Editing a minibinder against the Francisella terminase small subunit

The target is the terminase small subunit from Francisella: MEDSERIVSSGVLSEYLSIGERRIQQLTSQDILKKTGKNQYPLKENVNRYIAYLQDRAGGKSEQELNIEFKKQKLRLTKFQADEQQVKAELAQKKVVAVNDVISSLADLFALMREKLLNIPERAEYEIFGETDKDIFNQKLSTEIKEALFEICDNYTKTVNKVIQAENITDDEI

The starting binder: MSKKEKLKKALEELFDEVVEEFKRKVKENAKGRYIGVPTLTEILREFFSSLFSQVFSLFLSFFF

Predicted complex (target, then binder):
């Protein structure tokens, strides 16, 4: 795994060191951990600083215990880096999509659905509102709702395909 | 407000609530900033099914 200086949040650093964010703040105030800006921690440097701190504090601890903790922290770092690369590969293979892209790409669909649904009362005025037979009323109402939503469902596959293709469209459409 | 206008307003509020629930489910089922395509597809199916059920119930409550 290539070693690069990565800047992380206190939340991410908390996961790598297996300590709470409050403890990270305490250790930062004691000049044991170093930040380079608001919520910006150099990952490799702070992992090394934390290991050195543990070694100093644990003057009586066995080297085996410290080596185990060191290996656990390196394993967490390696796993996190591998997970990031897998997510990038999955984006390229269309196995995942960005949440913000989902929501923004569906906005036109939601606007269309809103308009279709709000038109049902207008159509119902002529066919349903005067109906006094409950079974006929239910049948007509179900038909109107299905007709409105069926048109929306026909656009569903097109909209989902646009969401899935958003990662490729930004590169291919240029 | 006419009966039709009251129904339209209630329908509008219902739709907005169902859309916000969809957005919440997408964010809850995400891994960080990303969501799996099969999971998203299932949430979309639930959204359409829930929308149909709630719209139907709203109309019935207005008339029965």
């Amino acid at each position: 795994m290539e070693d690069s200086e990565r800047i992380v949040s206190s939340g991410v650093l908390s996961e790598y060191l297996s300590i709470g964010e409050r403890r990270i703040q305490q250790l930062t105030s004691q000049d044991i951990l170093k930040k380079t800006g608001k919520n910006q921690y150099p990952l490799k440097e702070n992992v090394n600083r934390y290991i050195a701190y543990l070694q100093d504090r644990a003057g009586g601890k066995s080297e085996q215990e410290l080596n185990i903790e060191f290996k656990k922290q390196k394993l967490r770092l390696t796993k996190f880096q591998a997970d990031e690369q897998q997510v990038k590969a999955e984006l390229a293979q269309k196995k995942v999509v960005a949440v913000n892209d989902v929501i923004s790409s569906l906005a036109d669909l939601f606007a269309l659905m809103r308009e279709k649904l709000l038109n049902i009362p207008e159509r119902a005025e002529y066919e349903i509102f005067g109906e006094t037979d409950k079974d006929i009323f239910n049948q007509k109402l179900s038909t109107e709702i299905k007709e409105a939503l069926f048109e929306i469902c026909d656009n569903y596959t097109k909209t989902v395909n646009k969401v899935i293709q958003a990662e490729n469209i930004t590169d291919d459409e240029i | 407000m006419s009966k039709k206008e009251k129904l339209k307003k209630a329908l509008e509020e219902l739709f907005d609530e169902v859309v916000e629930e969809f957005k919440r489910k997408v964010k809850e089922n995400a891994k960080g900033r990303y969501i799996g395509v099969p999971t998203l597809t299932e949430i979309l199916r639930e959204f359409f099914s829930s929308l149909f059920s709630q719209v139907f119930s709203l109309f019935l409550s207005f008339f029965f």

All structures and binding outcomes here are computed predictions, not measurements.

The first step is K23F/L51F. Binder K23, in helix 1, touches target I103, and binder L51, in helix 2, touches target L117 (numbers above 64 always mean the target). The edited binder is predicted to be a weaker hit than the start, which remains the current lead. F23 adds F110 and F51 adds M113, so the contacts alone don't explain the loss.

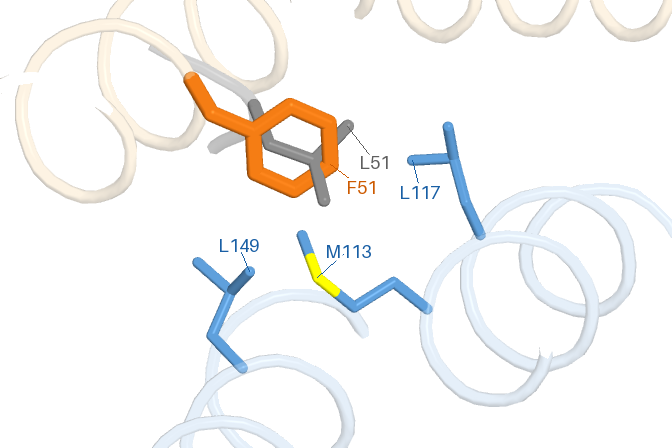
L51F near M113, L117 and L149, with the old side chain gray, the new one orange and target residues blue. Throughout, dashed lines are the polar contacts of just the one model drawn; some don't hold up in repeat predictions, and the text doesn't count them.

Next comes L7V/L60F/F62I. L7 in helix 1 touches P121; in the binder's tail, L60 touches F137 and F62 has no lasting contact. The edits likely make binding neither tighter nor looser. V7 keeps P121, I62 stays unengaged, and F60 moves to K134 and N138, polar partners that probably offer a ring little.

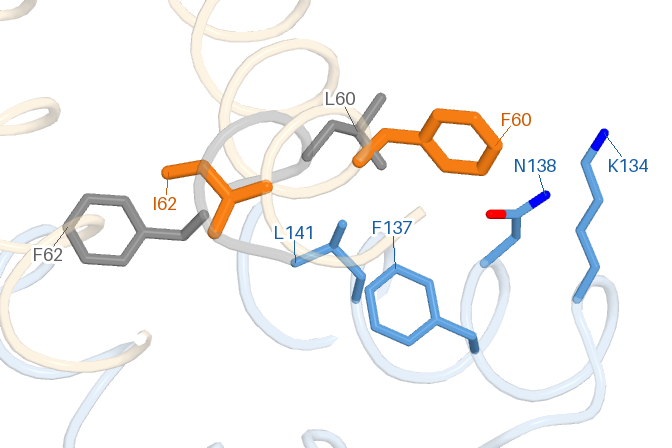
L60F/F62I with target K134, F137, N138 and L141.

Step 3 is A30L/I35T/V37M. Loop residue A30 grazes V99. I35, on the binder's strand, touches V99 and pairs its backbone with V97, while V37, starting helix 2, pairs with K95 and touches V96 and I164. The predicted effect is reduced binding. L30 reaches V99 and T35 keeps its contacts, but M37 loses the backbone hydrogen bond and binder V26 loses V99. Frayed strand pairing is a plausible cause.

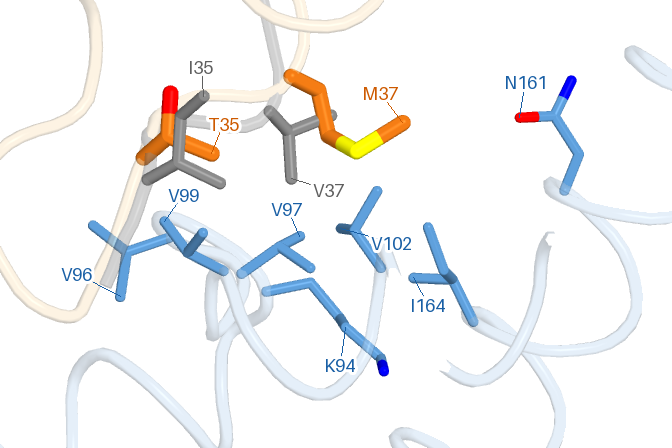
V37M/I35T near target V96, V97, V99 and I164.

Step 4 is T41K/F63L/F64N. T41 in helix 2 has no regular partner, F63 touches F129 and F137, and F64 touches K134 and F137. This is likely a wash. K41 reaches I164, L63 lies against F137 and L141, and N64 only brushes K134. In this arrangement the terminal rings seem replaceable.

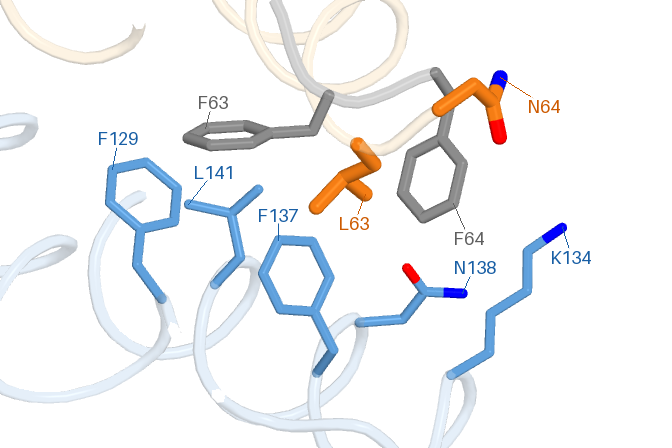
F63L/F64N near target F129, K134, F137 and L141.

Then E12H/R33E. E12 in helix 1 forms a salt bridge with R114, and loop residue R33 hydrogen-bonds to V99 backbone to backbone. Binding holds steady, per the model. H12 hydrogen-bonds to R114 and touches L118, while E33 keeps the backbone bond, which presumably explains why reversing its charge is tolerated.

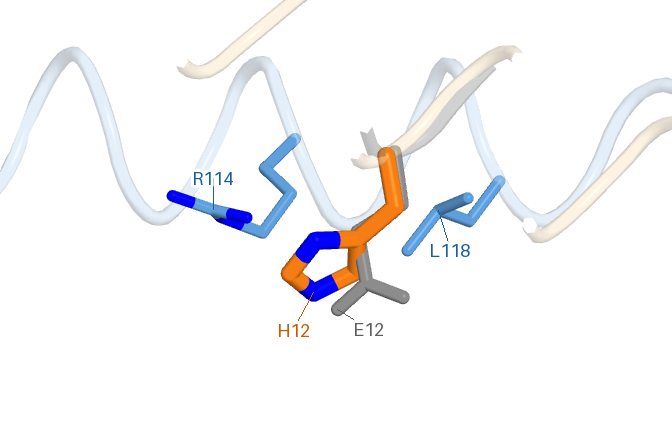
E12H with target R114 and L118.

Step 6 is L51K/V55I/F59W. In helix 2, L51 touches L117 and V55 touches I145; tail residue F59 meets I120, P121 and L141. This binder is predicted to be a far weaker hit than the current lead. I55 and W59 both reach L117, but K51 has no stable contact and binder K4 loses P121 and E122. A charge facing a greasy surface and a bulkier ring could each disturb the fit.

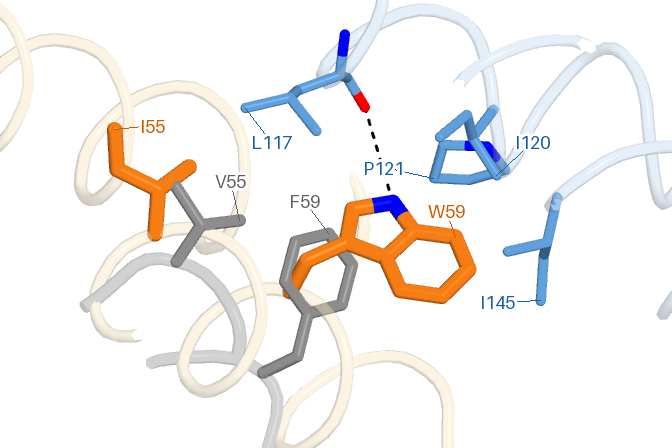
F59W/V55I with target L117, I120, P121 and I145, the old binder overlaid on the new pose.

Step 7 is R33L/F59D/L60F. R33 holds the V99 backbone, F59 covers I120, P121 and L141, and L60 touches F137. The edits likely make a tighter binder, and this becomes the current lead. L33 keeps the backbone bond, D59 leaves the interface, and F60 takes over I120, L141 and I145. Since L60F brought no gain in step 2, with F59 present, the ring may need its neighbor to vacate that hydrophobic patch. R33L could also contribute.

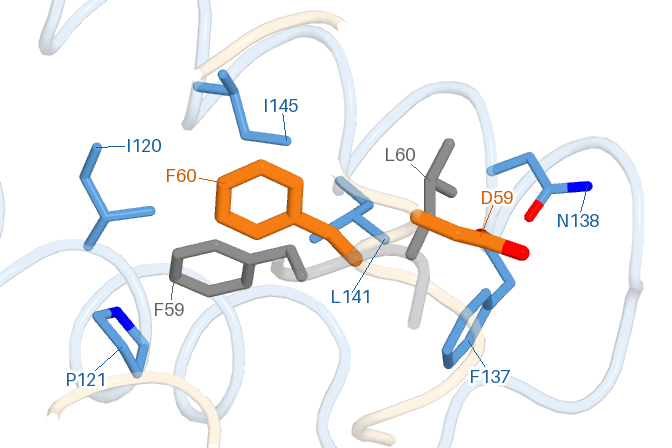
L60F/F59D near target I120, P121, L141 and I145.

From that lead comes D59F/F63L, at two tail positions now without persistent contacts. The modelled effect on binding is a reduction. F59 returns to I120 and P121, L63 touches L141, and F60 loses I120. This fits the idea that rings at 59 and 60 compete, though F63L clouds the test.

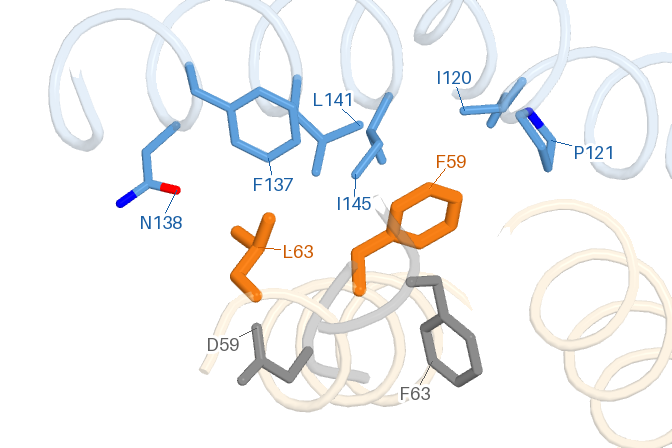
D59F/F63L near target I120, P121, L141 and I145.

Step 9 is F47L/L51I/F52H, all in helix 2. F47 rests against F110 and M113, L51 now just skims M113 and L117, and F52 touches L149. This is likely a setback. I51 meets L117 and H52 keeps L149, but L47 hardly reaches F110. A smaller side chain at 47 and a more polar one at 52 may both suit this nonpolar face poorly.

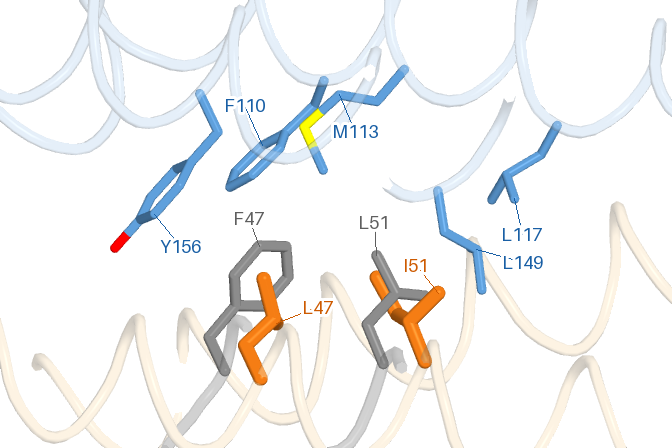
F47L/L51I near target F110, M113, L117 and L149.

Next is V37T/L44A. V37 pairs with the K95 backbone and touches V96; L44 in helix 2 touches Y156, V160 and I164. Predicted binding holds level. A44 retains only Y156, while T37, unlike M37, preserves the pairing and adds hydrogen bonds to the K94 and K95 backbone. Threonine has valine's shape plus a hydroxyl, and its gains might offset the trimming at 44.

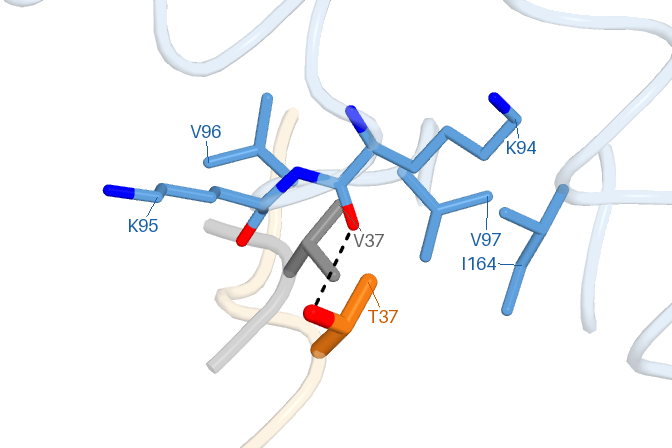
V37T with target K94, K95, V96, V97 and I164.

Step 11 is K4R/K27W/R45K. K4 in helix 1 touches P121 and E122 and salt-bridges E125; K27 lightly contacts V99 and I103, as R45 does Y156. The binder is a comparable hit to the current lead in the model. R4 keeps the bridge, K45 stays marginal, and W27 gains V99 and N100, while binder K8 loses its bridge to E122. The small changes may simply cancel.

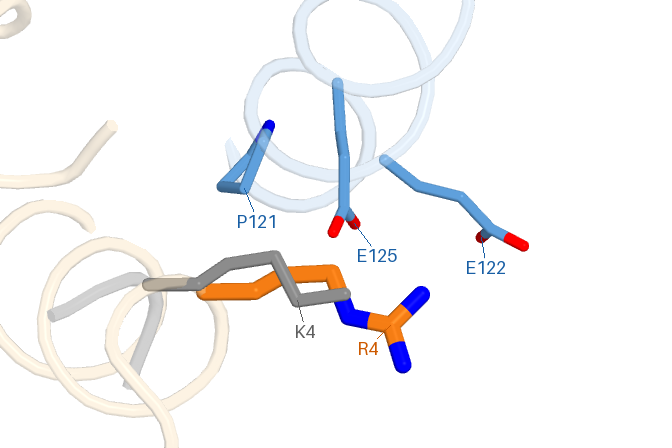
K4R with target P121, E122 and E125.

Step 12 is L11E/E12Y/D16Y, along helix 1. L11 touches P121, and both E12 and D16 salt-bridge R114. These edits likely make a much looser binder. E11 only grazes L118, Y12 leans on R114 without a bridge, Y16 is disengaged, and binder K4 and L7 lose P121. Putting a charge on a hydrophobic patch while stripping R114 of its acidic partners probably unseats the helix.

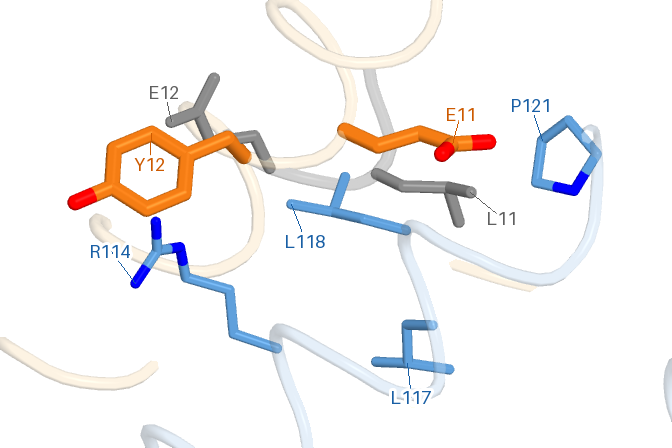
E12Y/L11E with target R114, L117, L118 and P121.

Then L11F/L33Y/L44G. L11 touches P121, L33 pairs with V99, and L44 meets Y156, V160 and I164. The computed effect on binding is neutral. F11 spreads across L117, I120, P121 and I145, Y33 keeps the backbone bond, and G44 all but loses contact. Position 11 seems to accept a larger hydrophobe, though F60 loses I120 and any benefit could be masked by the glycine.

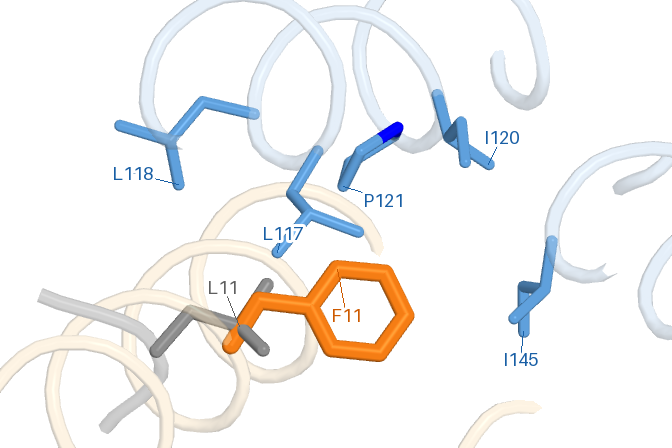
L11F near target L117, I120, P121 and I145.

Step 14 is T41R/F52L, both in helix 2. T41 is in faint contact with I164, and F52 touches L149. This is likely an improvement, and it becomes the current lead. R41 lies against I164 and forms a salt bridge with E167, L52 keeps L149, and binder F48 regains M113. The bridge, which K41 did not make in step 4, is an appealing explanation, but leucine may also fit better at 52.

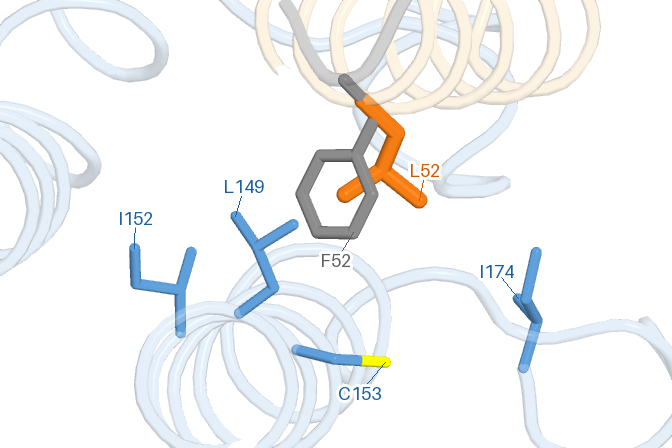
F52L with target L149, I152, C153 and I174.

On that lead comes E12K/L52V. E12 bridges to R114 and L52 touches L149. Modelled binding holds steady. K12 puts a like charge beside R114 and V52 loses its contact, so neither original interaction looks essential. Binder D16 is still available to R114, which may separate this case from step 12.

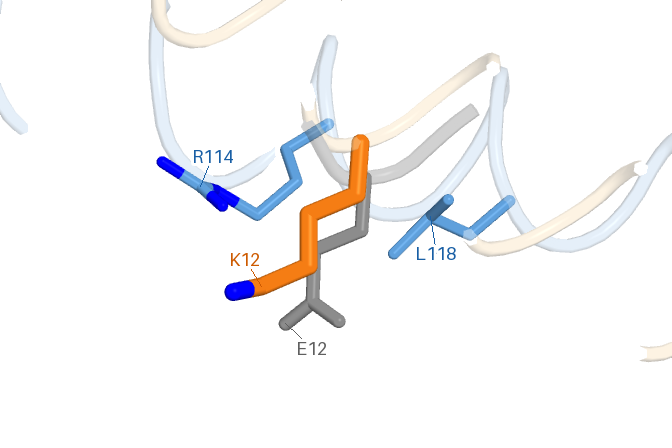
E12K with target R114 and L118.

Step 16 is K23F/L33G/F64N. K23 touches I103, L33 pairs with V99, and F64 now nestles among P121, A124, E125, I128, F137 and L141. The result is predicted to be a weaker hit than the current lead. F23 adds F110 and G33 keeps the backbone bond, but N64 makes no lasting contact. F64N was tolerated in step 4, when the ring touched far less; here it probably empties a useful pocket.

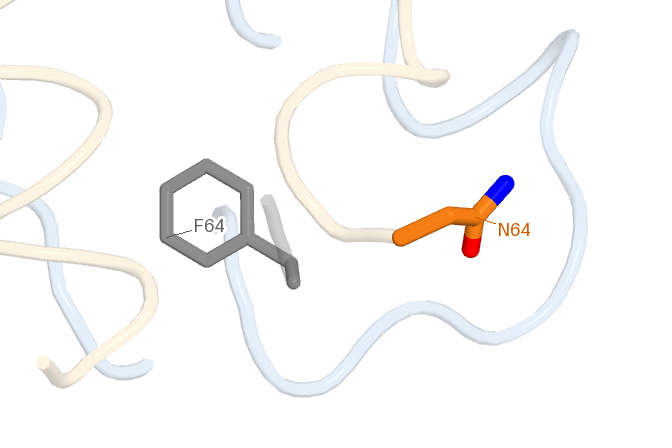
F64N, with the old binder overlaid on the new pose and no target residue close enough to draw.

Step 17 is K23F/F64N, changing the same I103 contact and pocket-filling ring while leaving L33 alone. This likely makes a looser binder, so the previous drop did not require L33G. F23 again adds F110, N64 just brushes F137, and binder F63 shifts onto P121, E125 and I128, apparently without compensating. K23F accompanies a predicted loss every time it appears, so F64N cannot take sole blame.

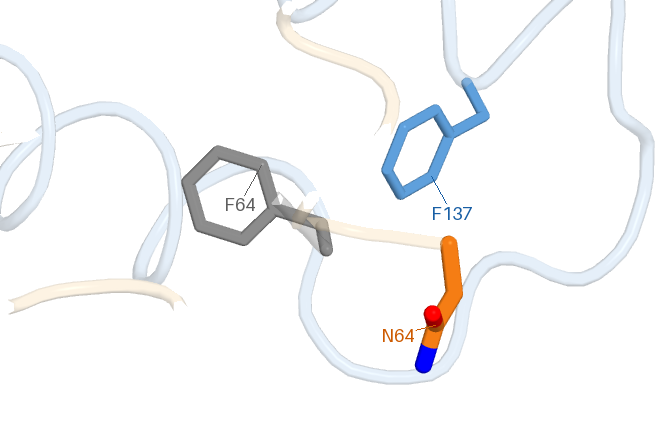
F64N with target F137, the old binder overlaid on the new pose.

The best design is the one from step 14, which carries R33L/T41R/F52L/F59D/L60F and is predicted to bind better than the start, with a confidently modelled interface: MSKKEKLKKALEELFDEVVEEFKRKVKENAKGLYIGVPTLREILREFFSSLLSQVFSLDFSFFF

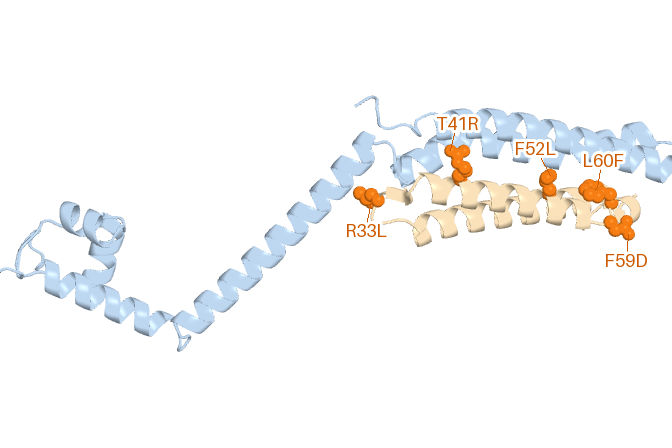
The final complex, target pale blue and binder pale orange, with side chains that differ from the start as orange spheres.

For this target, the predictions favor a long hydrophobic face anchored by strand pairing. Binder F15, F22, F47 and F48 cover the region of target L106, F110, M113, L117 and Y156, though of these only F47 was edited. Binder positions 33, 35 and 37 pair with the backbone of target V99, V97 and K95; 33 keeps that bond with varied side chains, while 37 suits valine or threonine. In the tail, the favored arrangement has F60 on target I120, L141 and I145, aspartate at 59 out of the way, and F64 in the pocket by target I128 and F137.

Around the edges, the predictions favor arginine at binder 41 for target E167, alongside a small aliphatic residue at 52, a positive side chain at 4 for target E125, and at least one acid near target R114. Going by edits made in groups, they disfavor charges at binder 11 and 51, phenylalanine at 23, methionine at 37, and rings at both 59 and 60 once the tail has rearranged.